A phenylalanine sits at the heart of this binding site, on a helix of a DUF4286 domain-containing protein from Capnocytophaga. The starting nanobody gathers side chains around that ring while its CDR3 loop reaches a neighbouring strand. Every structure and binding outcome in this ranked series of variants comes from computation, with nothing measured.

Target: MYIYNLTSVVSIEVQKQWLDWLKNEYALSIKNKGQIDEIRVFKILNLEKEHTYAIHHQTSSPQNLMSFIQEDIPKIQAECFRKFSDKVLMFGTELKEIEL

Starting nanobody: EVQLVESGGRLVRTGGSLRLSCAASGFTDSNYLMGWFRQAPGKEREVVAAIFRDDSLATHASFVKGRFTISRDNAKNTVYLQMNSLKPEDTAVYYCAAKNVFGRSPRENLIYWGQGTQVTVSS

Modelled complex:
């Protein structure tokens, strides 16, 4: 199982609009392309002054993961920059599940 | 070190046109998202347009309504803002910005800012 984890540092003043964007537009547009099987969003706990989230984009296909990163991440970054300016900062890493 | 140098800001009349340039240096790859922001006196800085790699990945703020067009020359590492049909409310300091879209940590996700170029639109 492969995940692209997109860590998002979100200022409080845009937090609601950002979460609405994820819920209403982001997840559906990505899943409709068929490269990503599931999207899960987590809030990182125990941060006093920052609202930081982890967005997991999950796929079983390493080829689909690579295509998602190369083709969609630049578009996602540009759209986030356009909508939220420097009030949301996103960076990410590729993950492979290790079975225990 | 990434450096951004804006140029082209000046006084123009309402309805006029102006082209801003932002020359970038210190990029190590082609993975930088570049954009234009503006800040009017007493207002928060706001995004005007952003572009990744080429024009097919350009976005514009809704308030420009087709009057401004961002473009990029990757061979020169230069981004442009063509501003047409200028209005007094477009008066602001215009800033160039860049960030790496594939940054893997907070340090790699820094936004680099230029010094700004003043655009003044008179009646």
């Amino acid at each position: 199982m492969y995940i692209y984890n997109l860590t998002s540092v979100v200022s409080i003043e845009v937090q609601k609009q950002w979460l609405d964007w994820l819920k209403n537009e982001y997840a559906l547009s990505i899943k409709n392309k068929g490269q990503i099987d599931e999207i899960r969003v987590f809030k990182i706990l125990n941060l006093e002054k920052e609202h930081t989230y982890a967005i997991h984009h999950q796929t079983s296909s390493p080829q689909n993961l690579m295509s998602f990163i190369q083709e969609d991440i630049p578009k996602i970054q540009a759209e986030c920059f356009r909508k939220f300016s420097d009030k949301v900062l996103m960076f990410g890493t590729e993950l492979k599940e290790i079975e225990l | 070190e990434v450096q951004l140098v804006e140029s082209g800001g000046r006084l123009v009349r309402t309805g006029g046109s102006l082209r801003l340039s932002c020359a970038a240096s210190g990029f190590t790859d082609s993975n930088y998202l570049m954009g234009w922001f503006r800040q009017a006196p007493g207002k928060e800085r706001e995004v005007v347009a952003a572009i990744f790699r080429d024009d097919s990945l350009a976005t514009h703020a809704s308030f420009v309504k087709g009057r401004f067009t961002i473009s990029r020359d990757n061979a020169k590492n230069t981004v442009y803002l063509q501003m047409n049909s200028l209005k007094p409310e477009d008066t602001a300091v215009y800033y160039c910005a860049a960030k790496n879209v594939f940054g893997r940590s907070p340090r790699e996700n820094l936004i680099y800012w230029g010094q700004g170029t003043q655009v003044t639109v008179s009646s």

The ring belongs to target Phe81. All replacements are in the nanobody, and each variant is made from and compared with the current lead, the best design so far.

## Variant 1: Positions 33, 52, 105

Leu33 rests on target Ala78 and Phe81, Phe52 on target Pro74, and Ser105 grazes target Phe91. Which binds more strongly, Leu33Asn/Phe52Trp/Ser105Gly or the starting nanobody?

Prediction: The starting nanobody. The variant cannot be placed reliably, but polar asparagine may be a poor partner for a hydrophobic patch.

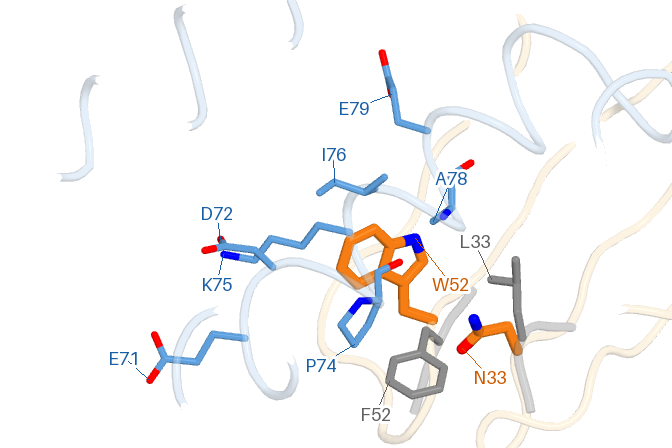
Phe52Trp and Leu33Asn overlaid on the earlier pose near target Pro74 and Ala78, with old side chains gray, new ones orange and target residues blue. Dashes in these pictures mark polar contacts in a single prediction; the description keeps to bonds found in a majority of the models.

## Variant 2: Positions 102, 104

Phe102 contacts target Ile69, Ile73 and Pro74, while Arg104 touches target Thr93 and forms a salt bridge with Glu94. Does Phe102Glu/Arg104Met hurt binding?

Prediction: Yes, binding suffers. No clear pose emerges; a charge against hydrophobic residues and a missing salt bridge could both contribute.

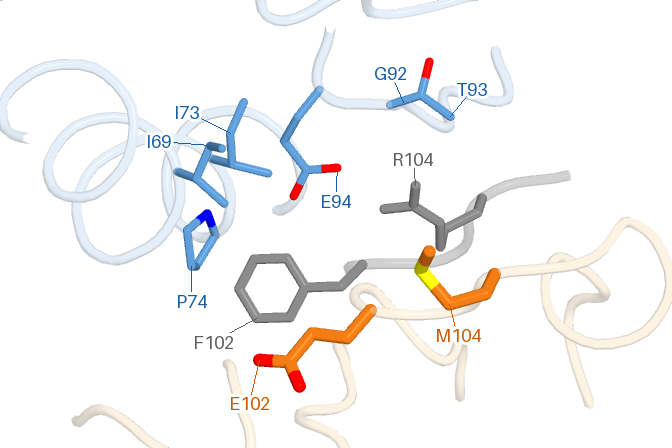
Arg104Met and Phe102Glu overlaid on the earlier pose, with target Ile69, Ile73 and Glu94.

## Variant 3: Positions 52, 104, 111

Phe52 meets target Pro74, Arg104 pairs with target Glu94, and Ile111 lies against target Phe81, Asp86 and Leu89. Is Phe52Leu/Arg104Tyr/Ile111His the better binder?

Prediction: No, it ranks worse. Its contacts are uncertain, though tyrosine cannot supply arginine's charge and histidine may be too polar for isoleucine's place.

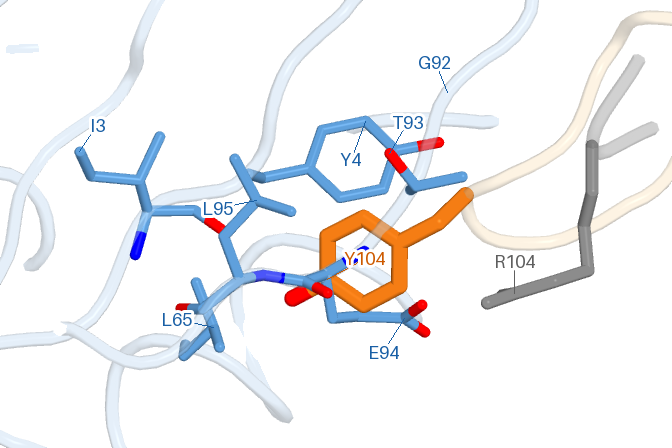
Arg104Tyr overlaid on the earlier pose, near target Thr93 and Glu94.

## Variant 4: Positions 33, 53, 111

Leu33 and Ile111 both touch target Phe81, and Arg53 brushes target Gln70. What would Leu33Trp/Arg53Tyr/Ile111Tyr do to binding?

Prediction: Probably weaken it. Without a dependable pose, crowding of target Phe81 by larger rings is only a guess.

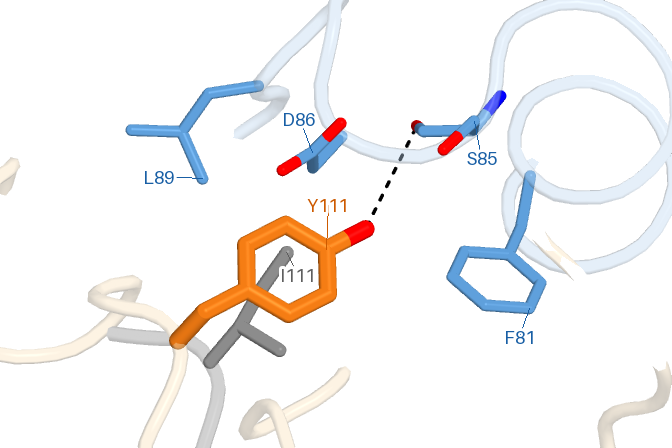
Ile111Tyr with target Phe81, Asp86 and Leu89.

## Variant 5: Positions 53, 101

Arg53 skims target Gln70, while Val101 leans on target Gln77 and makes a backbone hydrogen bond to it. How does Arg53Lys/Val101Tyr rank against the current lead?

Prediction: The current lead binds more strongly. The variant's placement is unresolved; tyrosine may be too bulky to preserve that backbone bond.

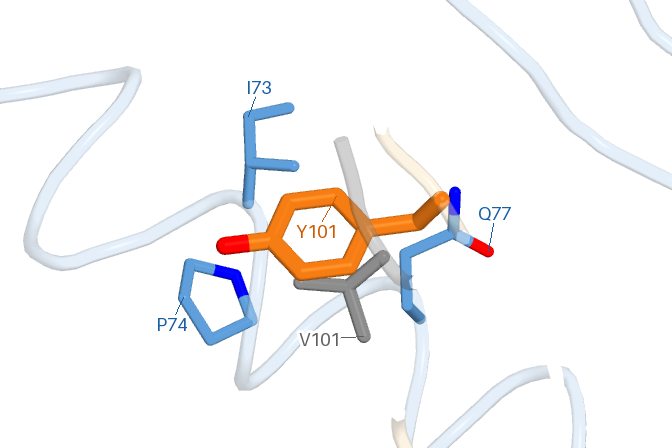
Val101Tyr with target Ile73, Pro74 and Gln77.

## Variant 6: Positions 52, 109

Phe52 covers target Pro74, and Asn109 touches target Phe91 while hydrogen-bonding to the target's Met90 backbone. Would Phe52Ala/Asn109Ser cost any binding?

Prediction: No, it helps, and both replacements enter the current lead. Ala52 has no steady contact, and Ser109 touches target Leu89, which nanobody Ile111 releases. Nanobody Lys99 gains a hydrogen bond to the target's Met90 backbone. That rearrangement may explain the gain, but neither replacement can be credited alone.

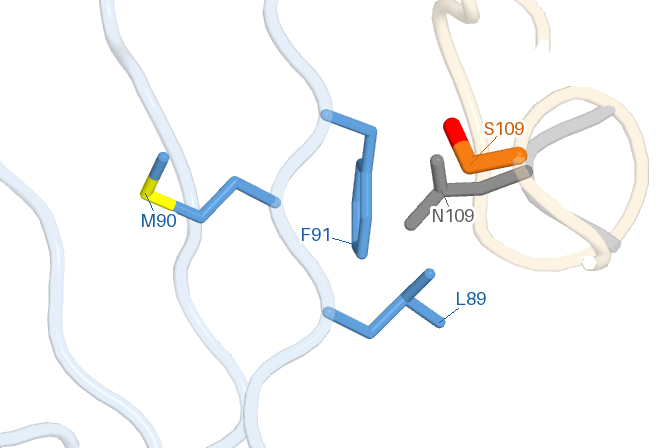
Asn109Ser with target Leu89, Met90 and Phe91.

## Variant 7: Positions 57, 109

Leu57 sits against target Lys75, and Ser109 against target Leu89. Does Leu57Ile/Ser109Asn make a better binder?

Prediction: No, a far worse one. No trustworthy pose is found, so contacts cannot explain why such modest changes cost so much.

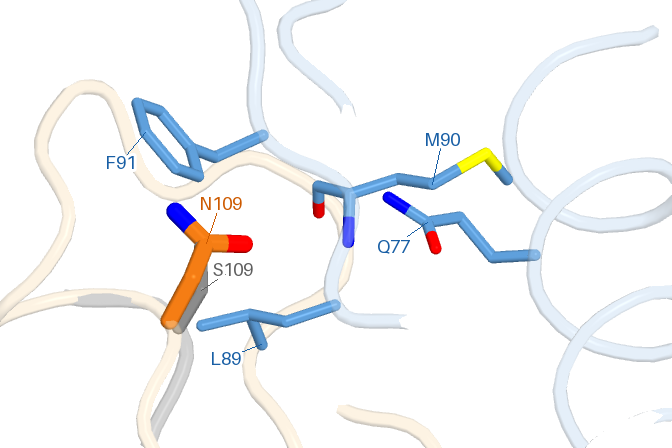
Ser109Asn with target Gln77, Leu89, Met90 and Phe91.

## Variant 8: Positions 97, 103, 105

Ala97 and Ser105 lightly touch target Phe81 and Phe91, respectively, and Gly103 hydrogen-bonds to target Gly92, backbone to backbone. What should we expect from Ala97Pro/Gly103Asn/Ser105Arg?

Prediction: Probably much weaker binding. The complex is poorly defined. Proline may distort the base of CDR3, or the larger side chains may crowd the target strand.

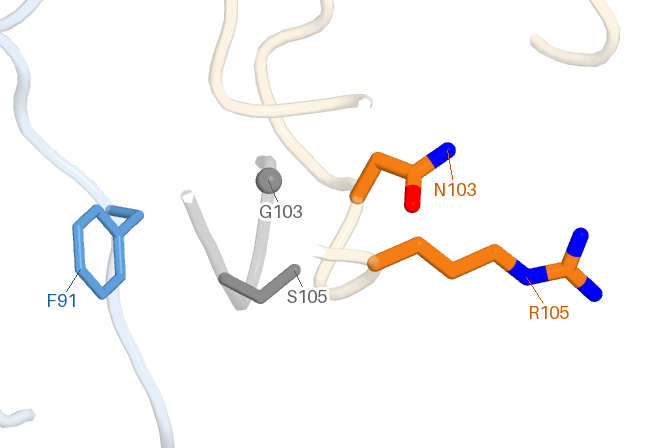
Gly103Asn and Ser105Arg overlaid on the earlier pose, beside target Phe91.

## Variant 9: Positions 57, 103, 109

Leu57 touches target Lys75, Gly103 bonds to target Gly92, and Ser109 meets target Leu89. Which binds more strongly, Leu57Ile/Gly103Ala/Ser109Asn or the current lead?

Prediction: The variant appears far stronger, and all three replacements carry forward. Ala103 keeps the backbone bond and adds contact with target Phe91. Ile57 spans target Pro74 and Lys75. Asn109 lies along target Leu89, Met90 and Phe91, hydrogen-bonding to the backbones of the first two. Among other shifts, nanobody Ala50 reaches target Phe81, and nanobody Lys99 trades its bond to target Gln77 for contact with Leu89.

Only Gly103Ala separates this from variant 7, so alanine makes the difference in this background. Its methyl group probably adds packing and steadies the loop.

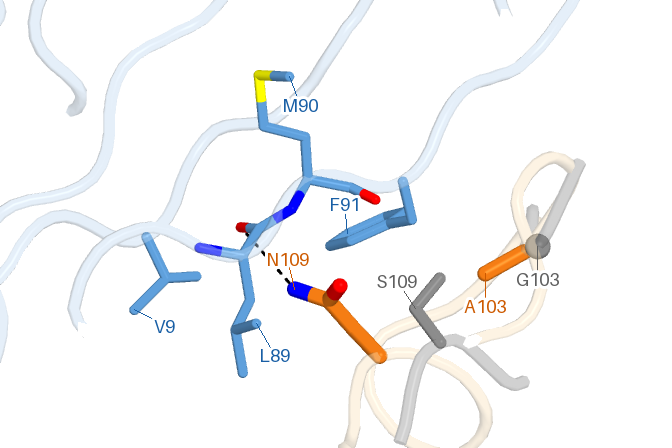
Ser109Asn and Gly103Ala with target Leu89, Met90 and Phe91.

## Variant 10: Positions 59, 105

Thr59 contacts target Ala78 and Arg82, and Ser105 just reaches target Phe91. Does Thr59Asp/Ser105Ile harm binding?

Prediction: Yes, severely. No convincing pose remains. Even near an arginine, partly burying aspartate may be costly, and isoleucine could disturb CDR3.

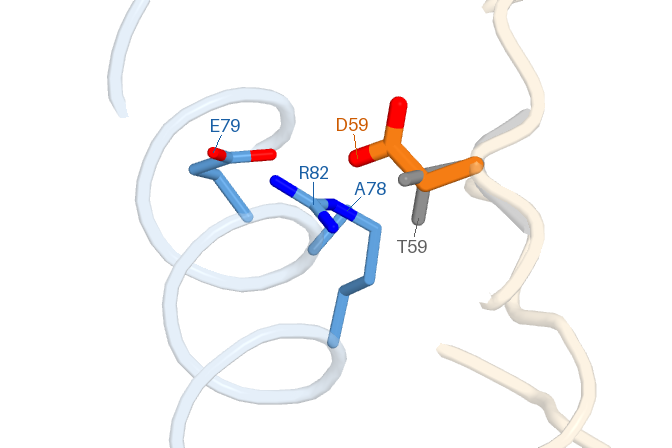
Thr59Asp overlaid on the earlier pose, near target Ala78, Glu79 and Arg82.

## Variant 11: Positions 33, 102

Leu33 nestles against target Gln77, Ala78 and Phe81, and Phe102 against target Ile69, Ile73 and Pro74. Is Leu33Phe/Phe102Met the better binder?

Prediction: No, it ranks far worse. Phe33 retains target Ala78 and Phe81, but Met102 only grazes its patch. Nanobody Val47 loses target Arg82, and nanobody Arg53 loses a hydrogen bond to the target's Gln70 backbone. Flexible methionine may cover the patch poorly, while the ring at 33 may shift the fit.

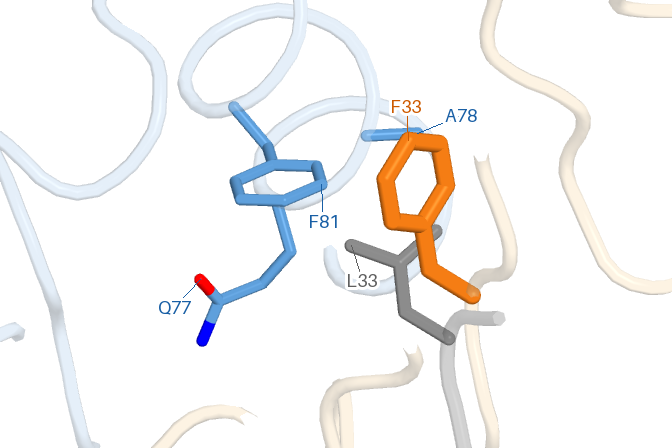
Leu33Phe with target Gln77, Ala78 and Phe81.

## Variant 12: Positions 57, 103, 105

Ile57 contacts target Pro74 and Lys75. Ala103 bonds to target Gly92 and presses on target Phe91, which nanobody Ser105 brushes. How would Ile57Val/Ala103Gly/Ser105Gly affect binding?

Prediction: Probably weaken it greatly. The pose is uncertain, but two glycines could loosen CDR3, consistent with alanine's value in variant 9.

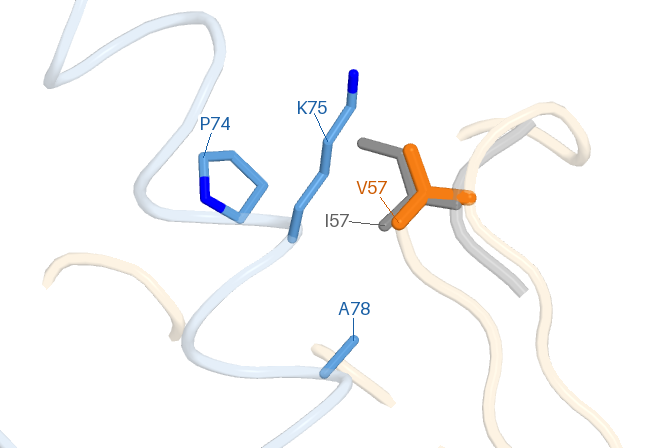
Ile57Val with target Pro74, Lys75 and Ala78.

## Variant 13: Positions 29, 52

Asp29 has no lasting target contact, and Ala52 scarcely reaches target Pro74. How does Asp29Phe/Ala52Phe rank against the current lead?

Prediction: The variant appears stronger and becomes the current lead. Phe52 rests on target Pro74 again, while Phe29 finds no steady partner. Nanobody Arg53 loses its bond to target Gln70, and nanobody Phe102 loses target Ile73. Ring-on-proline packing may help, but neither replacement is isolated, and variant 6 improves while removing the same ring.

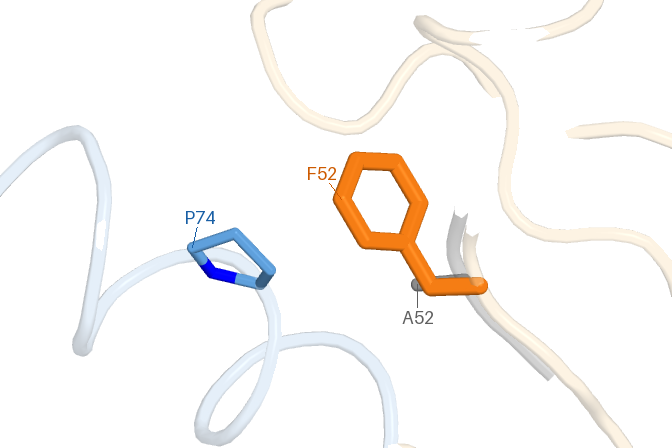
Ala52Phe with target Pro74.

## Variant 14: Positions 59, 106

Thr59 touches target Arg82, and Pro106 lies on target Phe91. Would Thr59Tyr/Pro106Val hurt binding?

Prediction: Yes, badly. Both new residues keep those partners, but framework residues Phe37 and Val47 lose target Ser85 and Arg82, respectively. Tyrosine may wedge the framework away, or losing proline may relax the loop.

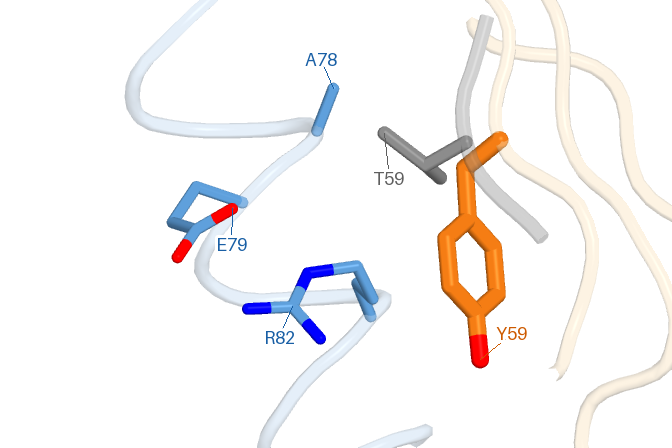
Thr59Tyr with target Ala78, Glu79 and Arg82.

## Variant 15: Positions 33, 52

Leu33 contacts target Ala78 and Phe81, and Phe52 covers target Pro74. Does Leu33Asp/Phe52Tyr bind better?

Prediction: No, far worse. It has no reliable placement. A charge against the hydrophobic patch is a likely cause, though tyrosine's hydroxyl may contribute.

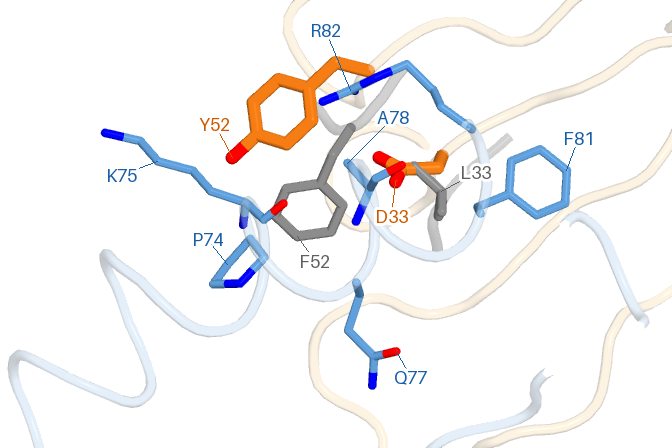
Leu33Asp and Phe52Tyr with target Pro74, Ala78 and Phe81.

## Variant 16: Positions 99, 103, 108

Lys99 touches target Leu89 and bonds to the Met90 backbone, Ala103 engages target Phe91 and Gly92, and nanobody Glu108 has no steady target partner. What should Lys99Tyr/Ala103Gly/Glu108Gly do to binding?

Prediction: Probably weaken it sharply. The new contacts are unresolved; removing lysine's amine and adding two glycines may undo the grip on the strand.

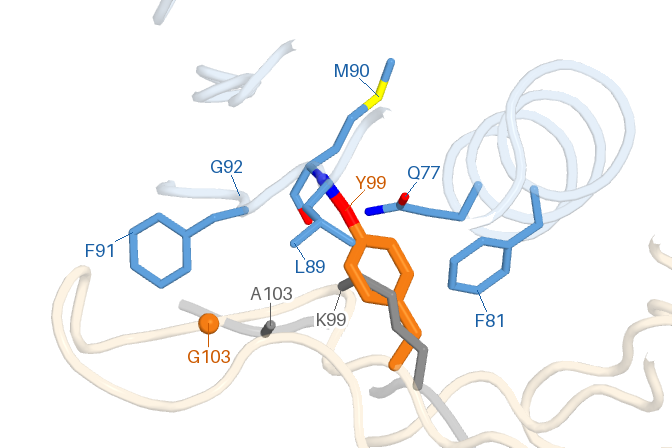
Lys99Tyr and Ala103Gly with target Leu89, Met90, Phe91 and Gly92.

## What this target wants

Variant 13 is the best design overall, predicted to bind far better than the start. Its net replacements are Asp29Phe, Leu57Ile and Gly103Ala, and its interface is modelled with confidence.

Final nanobody: EVQLVESGGRLVRTGGSLRLSCAASGFTFSNYLMGWFRQAPGKEREVVAAIFRDDSIATHASFVKGRFTISRDNAKNTVYLQMNSLKPEDTAVYYCAAKNVFARSPRENLIYWGQGTQVTVSS

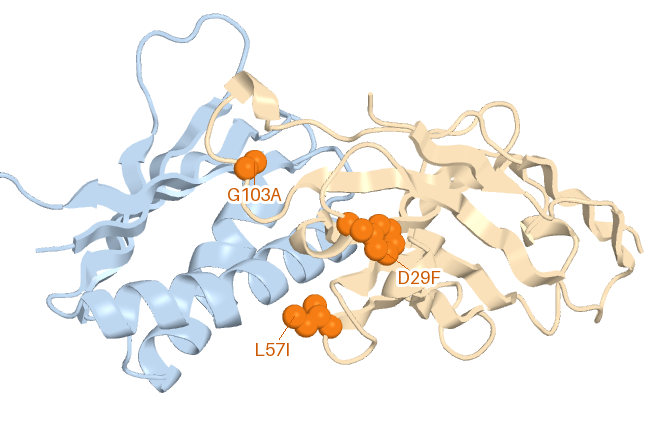
The final complex, with the target pale blue, the nanobody pale orange and side chains that differ from the start as orange spheres.

Along the target helix, the predictions favor closely fitted hydrophobic side chains: nanobody Leu33, Phe37, Ala50 and Ile111 around target Phe81, and nanobody Phe52, Ile57, Val101 and Phe102 around target Pro74.

Along the strand, they favor a firm CDR3 with hydrogen bonds to the target backbone. Nanobody Ala103 has the clearest support, and joins Pro106 against target Phe91. Nanobody Lys99 and Asn109 supply polar groups for that backbone, while Arg104 and Glu44 form salt bridges with target Glu94 and Lys87, respectively.

The predictions disfavor polar residues on the hydrophobic patches, bulky rings at nanobody positions 33, 59, 101 and 111, loss of the charge at 104, and extra glycines in CDR3. Those changes are tested only in combinations, so each is a caution whose individual cost remains unknown.